# Designing an antibody Fv against BolA-like protein 3

The target is BolA-like protein 3 from Panagrolaimidae: MGPPTTTLAEKHIVSKLKEAFKKAKIVEAEDISGGCGSMYKVRVEAPEFSGKLKVQQHKMVTDCLKEDIKNWHGIVIETKAV

The starting Fv, numbered sequentially along each chain: VH: QVQLQESGPGLVAPSQSLSITCTVSGFDDDIYLDNWVRQPPGKGLEWLGMIIPNGNPYYNSALKSRLSISKDNSKSQVFLKMNSLHTDDTARYYCARSVEPFLDYWGQGTTLTVSS VL: DIVLTQSPASLSASVGETVTITCRASGNIRNLLAWYQQKQGKSPQLLVYSASSLADGVPSRFSGSGSGTQYSLKINSLQPEDFGSYYCQHVYSDPYTFGGGTKLEIK

Folding the sequences together gives this model.
């Protein structure tokens, strides 16, 4: 039995975030809807956030994922400037 | 500045229907969730339902048969309709908008009284 | 459905005291919990999201904690403006229910 694996949807989200935040130290995505694909938690720790308010950092993330979010019941965002 | 304002009929007789409009201004994001929450006099908050960005509504299962939530993005308006009103539906009705599921922006609420 | 049980239902305290309000969930809600403050005659306002993150503009004397099924809101050094009602809400699964509320009154 191997370690837990990331779903294709989670990998898609991580890929988009990595393209948008090329210098990011941490990029994570997790389906928090019990596998339903309707709510995700994302975590991005990146130097691109330096000098920005939290609300601005979160908007950078939602702009990246705008088309994906349209079908979700929610997104929970964690950002940190590093 | 973000502002939400509910507008509704105030007083309605039992068995009739309620229509409330939430009008939103000053909101900068083009993706968002809209929620409806009510509060009977002297009581707690009750989640009624939400509408997600693609237009699909989701309802509190206890009230689902009587509720309809819709929106008109071009007017920045969200609508709540409730049929077959009872006196127990007397409450203050709030709309709330957010990007994340935690309710950031609330209207002032509008009071509905259901009385014969 | 996830049921949130808040305690206490009401609480009297003096300015300067520290109080803790609890919210117990009937199942694991994975920190998808918010706390709201509602002053009499006003709309609710978000205080804490994701169990422990302070909303913008909320004083640092407020803090949220917990995980799994047990969550708390702590208010250090109460101020006159902190009196009112407090509600927890989960957003883990439909319906996104609220706790029954805690009324915080001045002693």

Every structure and every effect on binding described here is computed, not measured.

## CDR-H2, CDR-L3 and the target's loops

The first mutant carries VH I52L, in CDR-H2, where isoleucine rests against target N71 and H73. The replacement is predicted to diminish binding, so the starting design remains the parent. Leucine keeps H73 but trades N71 for W72. The two side chains are equally large and hydrophobic, which suggests that the position of the branch matters.

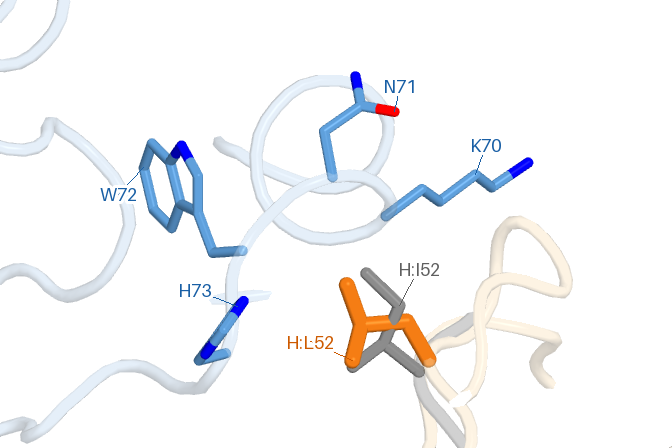
VH I52L beside target K70 and N71 to H73, with the old side chain gray, the new one orange and the target blue. These views use one predicted model apiece and draw its polar contacts as dashes; the text goes by what most predictions agree on, which may be fewer bonds.

VL Y92R replaces a CDR-L3 tyrosine that only grazes target I32. The modelled interface improves, and this mutant becomes the parent. Arginine forms a hydrogen bond with the backbone of I32. Loops often leave carbonyl groups exposed, and a long, flexible donor can probably reach one that the rigid ring cannot.

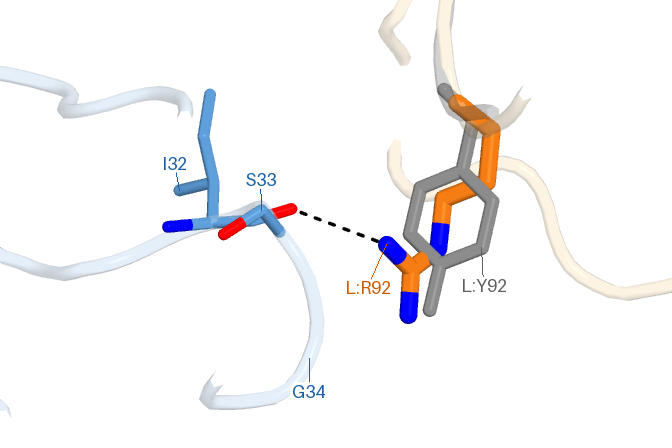
VL Y92R beside target I32, S33 and G34.

Back in CDR-H2, VH P53W replaces a proline lying against target K70. This is expected to hurt, and the parent stays. Tryptophan still touches K70, as VH I31 now does, but the salt bridges of CDR-H1 rearrange: VH D30 leaves K70 and takes over target K66 from VH D29. The large ring may disturb the neighbouring loop.

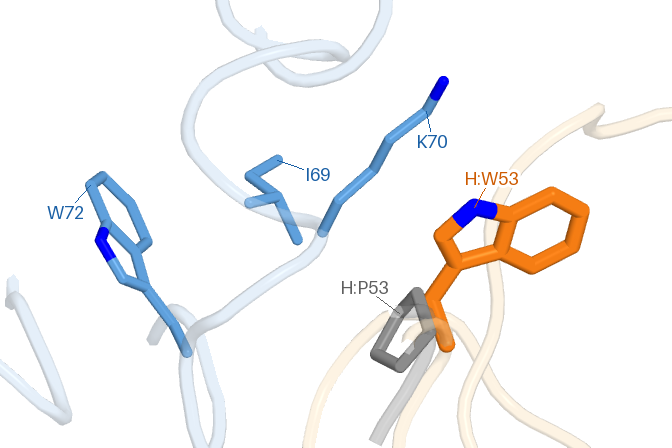
VH P53W with target I69, K70 and W72.

## The heavy-chain loops across the strands and helices

VH P101V alters a CDR-H3 proline that contacts target M39 and V76. Predicted binding is about the same, so proline is retained. Valine sits against target G74 instead and makes a backbone-to-backbone hydrogen bond with I75, while VH V99 reaches target T62 and VL Y49 reaches target H58. Unlike proline, valine has a backbone NH to donate, and the gains may simply balance the losses.

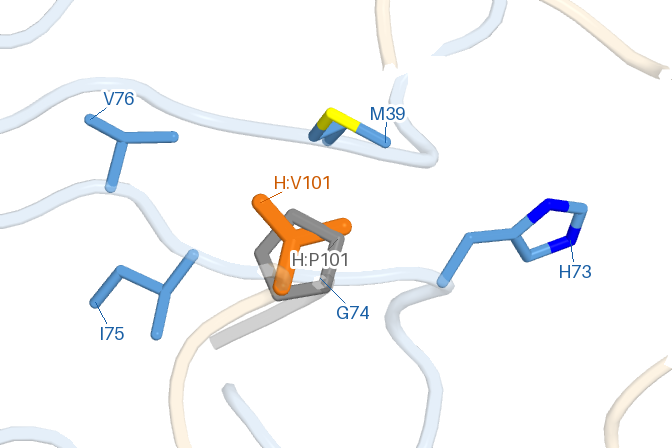
VH P101V with target M39 and H73 to V76.

In CDR-H1, VH L33E changes a leucine that leans on target H73. The modelled interface deteriorates sharply, and the mutant is set aside. Glutamate only brushes H73 and G74; VH I52 also loses target N71, and VH P101 loses M39. A new salt bridge from VH D28 to target K59 does not compensate. The likely cost is placing a charge, stripped of water, among the hydrophobic side chains around H73.

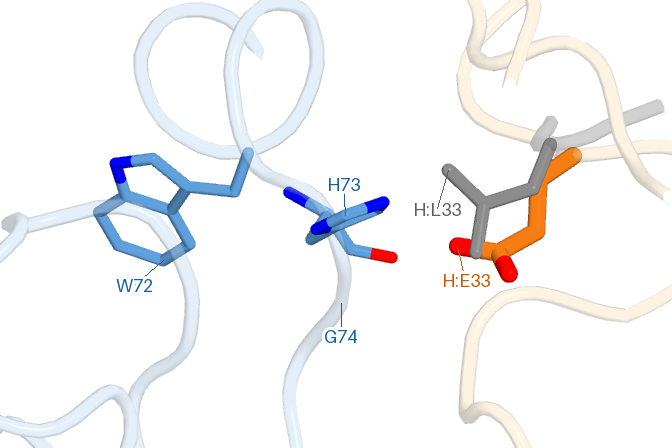
VH L33E near target W72, H73 and G74.

VH I31L, in the same loop, replaces an isoleucine nestled against target T62, K66 and I69. Binding is predicted to diminish, and isoleucine stays. Leucine touches the same helical residues, but the salt bridges from VH D29 to K66 and VH D30 to K70 disappear, along with an unfavorable approach of VH D29 to target D63. Isoleucine's shape may help hold these aspartates in position.

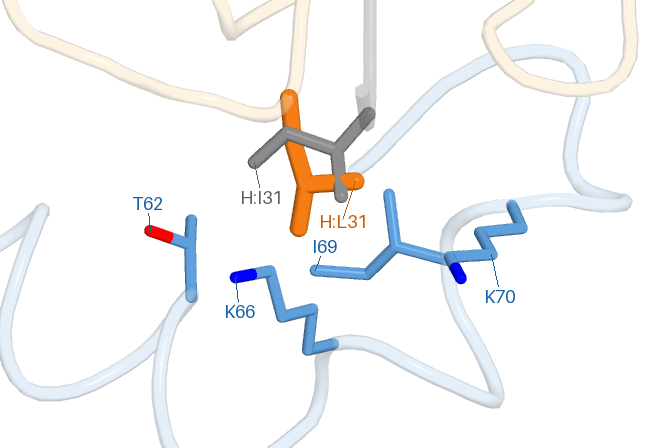
VH I31L against target T62, K66, I69 and K70.

VH P53E puts an acid in place of the proline that touches target K70. The modelled interface deteriorates, leaving the parent unchanged. Glutamate lies against the lysine without forming a salt bridge. VH D30 gives up its bridge to K70 and hydrogen-bonds to target T62, while VH D29 loses its bridge to K59. Opposite charges nearby apparently do not guarantee a useful pair.

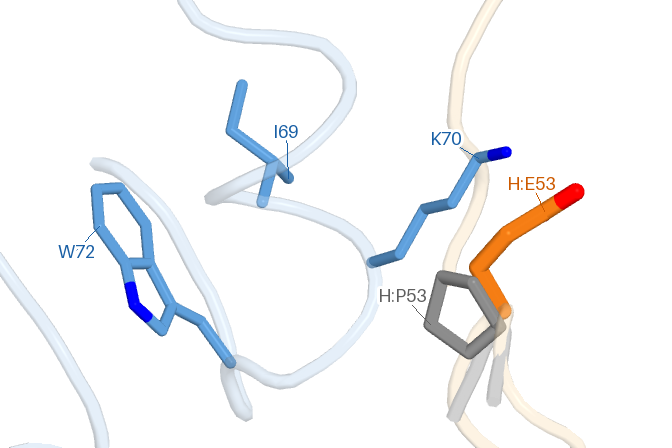
VH P53E with target I69, K70 and W72.

## CDR-L3 and CDR-H2 around target K70 to H73

VL D94S replaces a CDR-L3 aspartate that has only marginal contact with target H73. The prediction hardly moves, and the replacement is not kept. Serine makes no lasting contact with the target, so this position probably contributes little with either residue.

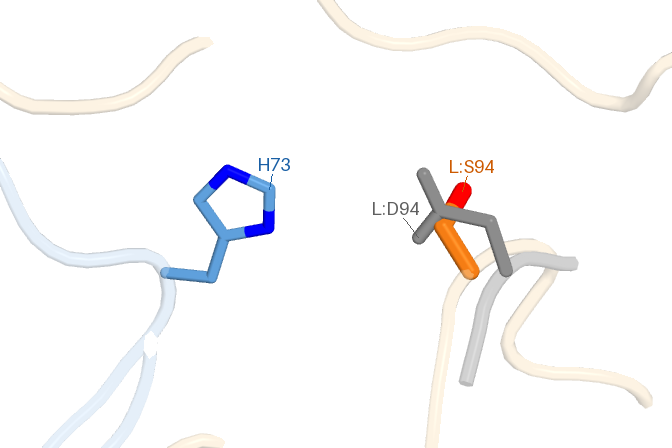
VL D94S near target H73.

VH P53D tries a shorter acid in place of the proline beside target K70. It is expected to hurt, so the parent stands. Aspartate touches K70 without a salt bridge, and VH D30 again switches from K70 to K66, displacing VH D29. Tryptophan, glutamate and aspartate all cost the D30 bridge to K70, which suggests that proline's compact, rigid ring helps organize this region.

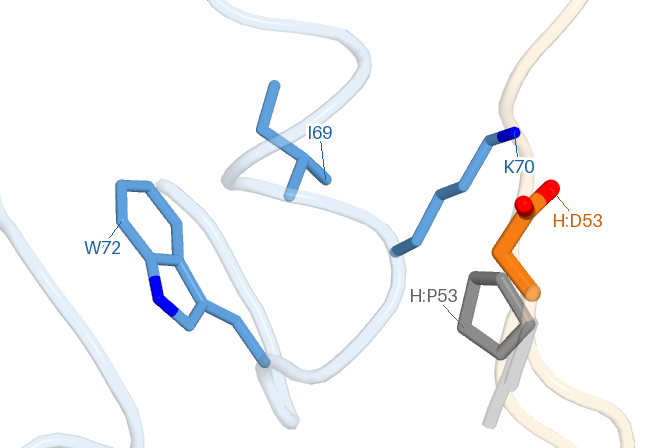
VH P53D with target I69, K70 and W72.

## CDR-H3 along the target's last strand

VH E100Q removes the charge from a glutamate that, in the parent, touches target I75 and hydrogen-bonds to the backbone of I77. The replacement is predicted to boost binding and is carried forward. Glutamine keeps that bond and now lies against I77, while VH I31 gains target K70 and VL Y49 gains target H58. A neutral amide is probably easier to bury along this hydrophobic strand, and it can both donate and accept hydrogen bonds.

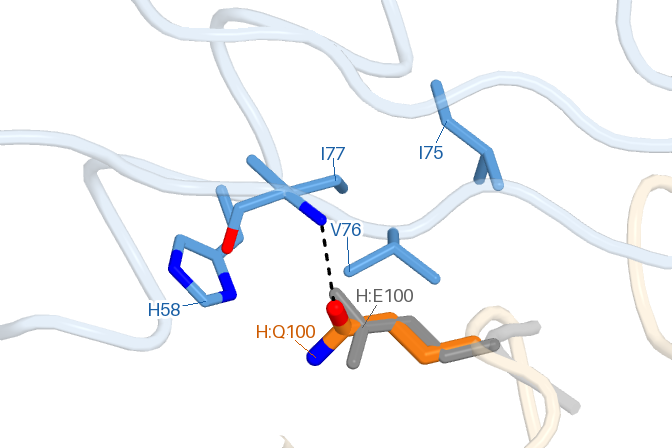
VH E100Q with target H58, I75, V76 and I77.

VH Q100F swaps that glutamine, with its bond to target I77, for an aromatic ring. A large drop in binding is predicted, and glutamine stays. Phenylalanine merely skims target G74 to V76, and its side chain cannot form the bond. VH F102 loses V76, and the contacts with K70 and H58 vanish, although VH V99 gains a backbone hydrogen bond with I75. The bulky ring seems to shift the whole loop.

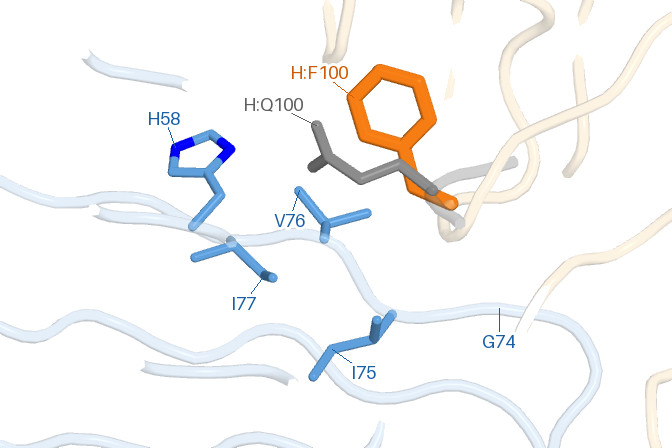
VH Q100F with target H58 and G74 to I77.

VH Q100T offers a small polar residue in place of the same glutamine at target I77. The modelled interface deteriorates, less severely than with phenylalanine, and the parent is retained. Threonine touches I75 but makes no bond to I77. Again VH V99 pairs with I75 and the K70 and H58 contacts go. Threonine is probably too short: both residues that bond to I77 have longer polar side chains.

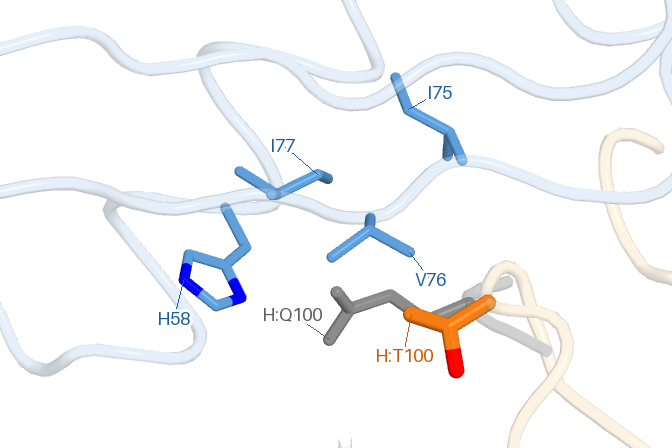
VH Q100T with target H58, I75, V76 and I77.

## The surroundings of target H73 and V76

VL Y96R replaces a CDR-L3 tyrosine in glancing contact with target M39 and H73. This is expected to help, and the mutant becomes the parent. Arginine hydrogen-bonds to the backbone of H73, although VH I31 loses K70 and VH P101 loses M39. As at VL 92, a directed bond to a loop backbone appears to be worth more than a loosely placed ring.

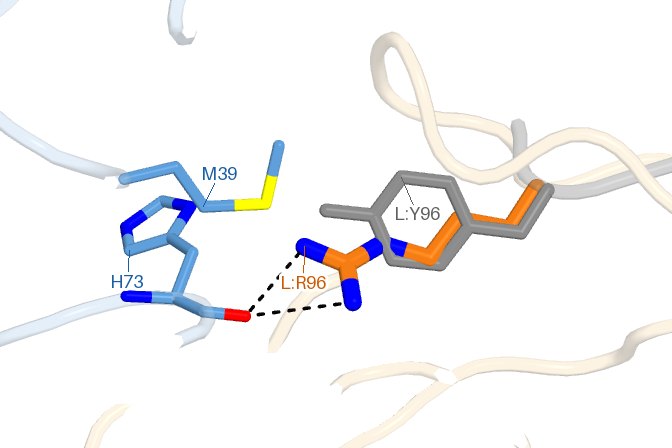
VL Y96R near target M39 and H73.

In CDR-H3, VH F102I changes a phenylalanine resting on target V76. Predicted binding diminishes, so phenylalanine is kept. Isoleucine has no persistent target contact, and new contacts from VH P101 to M39 and G74 and from VH I31 to K70 do not make up for it. The smaller side chain probably cannot span the gap to V76.

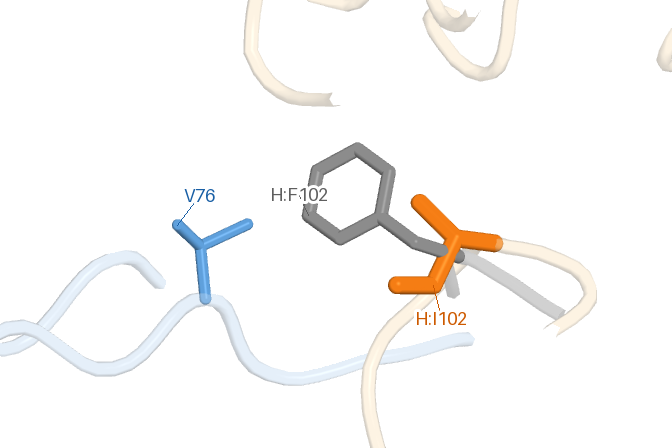
VH F102I near target V76.

VH Y58K replaces a CDR-H2 tyrosine that both touches and hydrogen-bonds to target H73. The modelled interface is essentially unchanged, and tyrosine stays. Lysine loses the bond but still lies against the histidine, presumably through its long carbon chain. That hydrogen bond therefore seems dispensable.

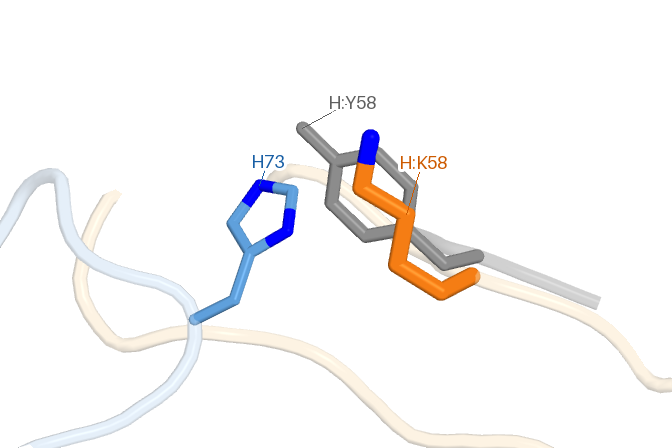
VH Y58K beside target H73.

## CDR-L2 and CDR-H1

VL A55E changes a CDR-L2 alanine with no stable target contact. No appreciable effect on binding is predicted, and the parent remains. Glutamate finds no partner either, probably because the site is too far from the target.

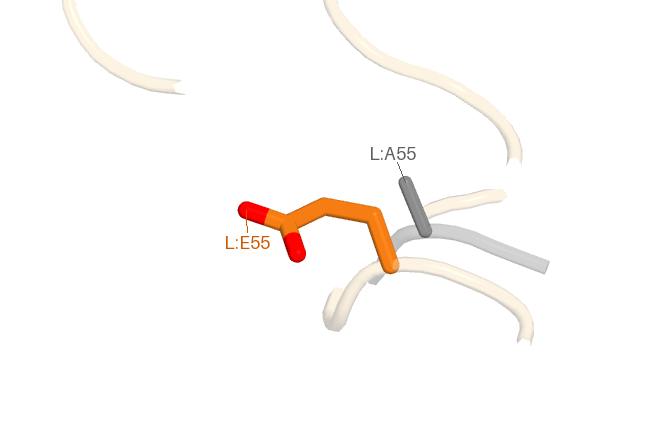
VL A55E, with no target residue close enough to be drawn.

VH I31W enlarges the isoleucine seated against target T62, K66 and I69. The replacement is expected to hurt and is not adopted. Tryptophan hydrogen-bonds to the backbone of I69 and reaches G74 and I75, but leaves T62 and K66. VH D29 gains a hydrogen bond to T62 yet loses its salt bridges to K59 and K66, and VH P53 loses K70. As with leucine, the cost may lie in unsettling the neighbours.

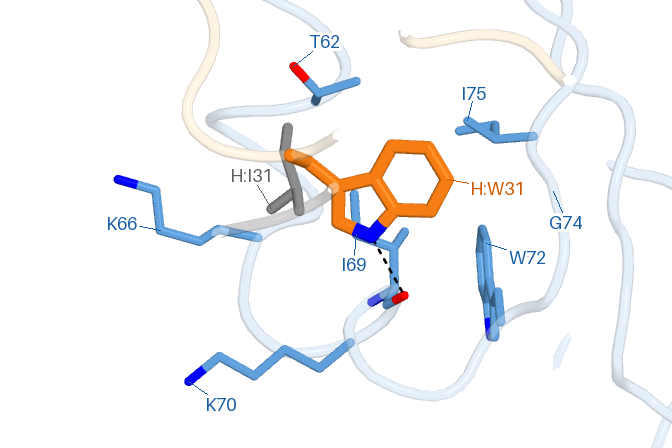
VH I31W with target T62, K66, I69, K70, W72, G74 and I75.

## What this target wants from a binder

The best design combines VL Y92R, VH E100Q and VL Y96R. It is predicted to bind far better than the start, with a confidently modelled interface: VH: QVQLQESGPGLVAPSQSLSITCTVSGFDDDIYLDNWVRQPPGKGLEWLGMIIPNGNPYYNSALKSRLSISKDNSKSQVFLKMNSLHTDDTARYYCARSVQPFLDYWGQGTTLTVSS VL: DIVLTQSPASLSASVGETVTITCRASGNIRNLLAWYQQKQGKSPQLLVYSASSLADGVPSRFSGSGSGTQYSLKINSLQPEDFGSYYCQHVRSDPRTFGGGTKLEIK

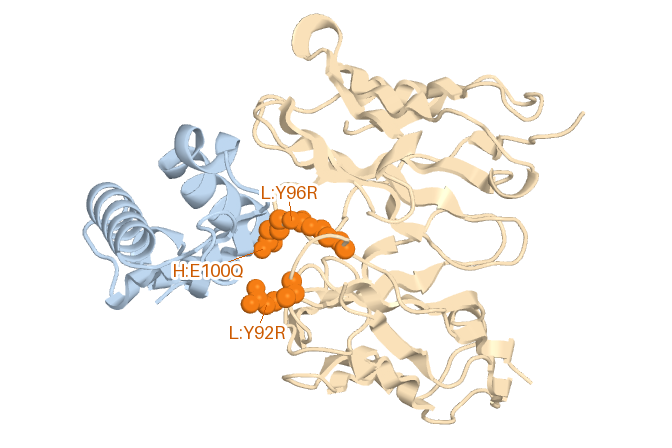
The final complex, with the target pale blue, the binder pale orange and the side chains that differ from the start as orange spheres.

The predictions favor long polar side chains that reach the target's backbone: arginine at VL 92 for I32, arginine at VL 96 for H73, and glutamine at VH 100 for I77.

They also favor closely fitted nonpolar residues. Target H73 is surrounded by VH L33, M50, I52 and Y58, while V76 meets VH P101 and F102. On the helical side, VH I31 and P53 appear to support the arrangement in which VH D29 pairs with target K59 and K66. The bonds from VH N54 to target K70 and N71, the salt bridge from VL R30 to target E30 and the contact of VL L32 with target I32 are present in both the starting and final models, but are untested.

The models argue against an acid at VH 33 and an aromatic ring at VH 100 most strongly. They also disfavor a short side chain at VH 100, a smaller one at VH 102, bulk or an acid at VH 53, tryptophan at VH 31, and even leucine for isoleucine at VH 31 or 52. VH 58, VH 101, VL 55 and VL 94 each tolerate the one replacement tried, with no predicted gain.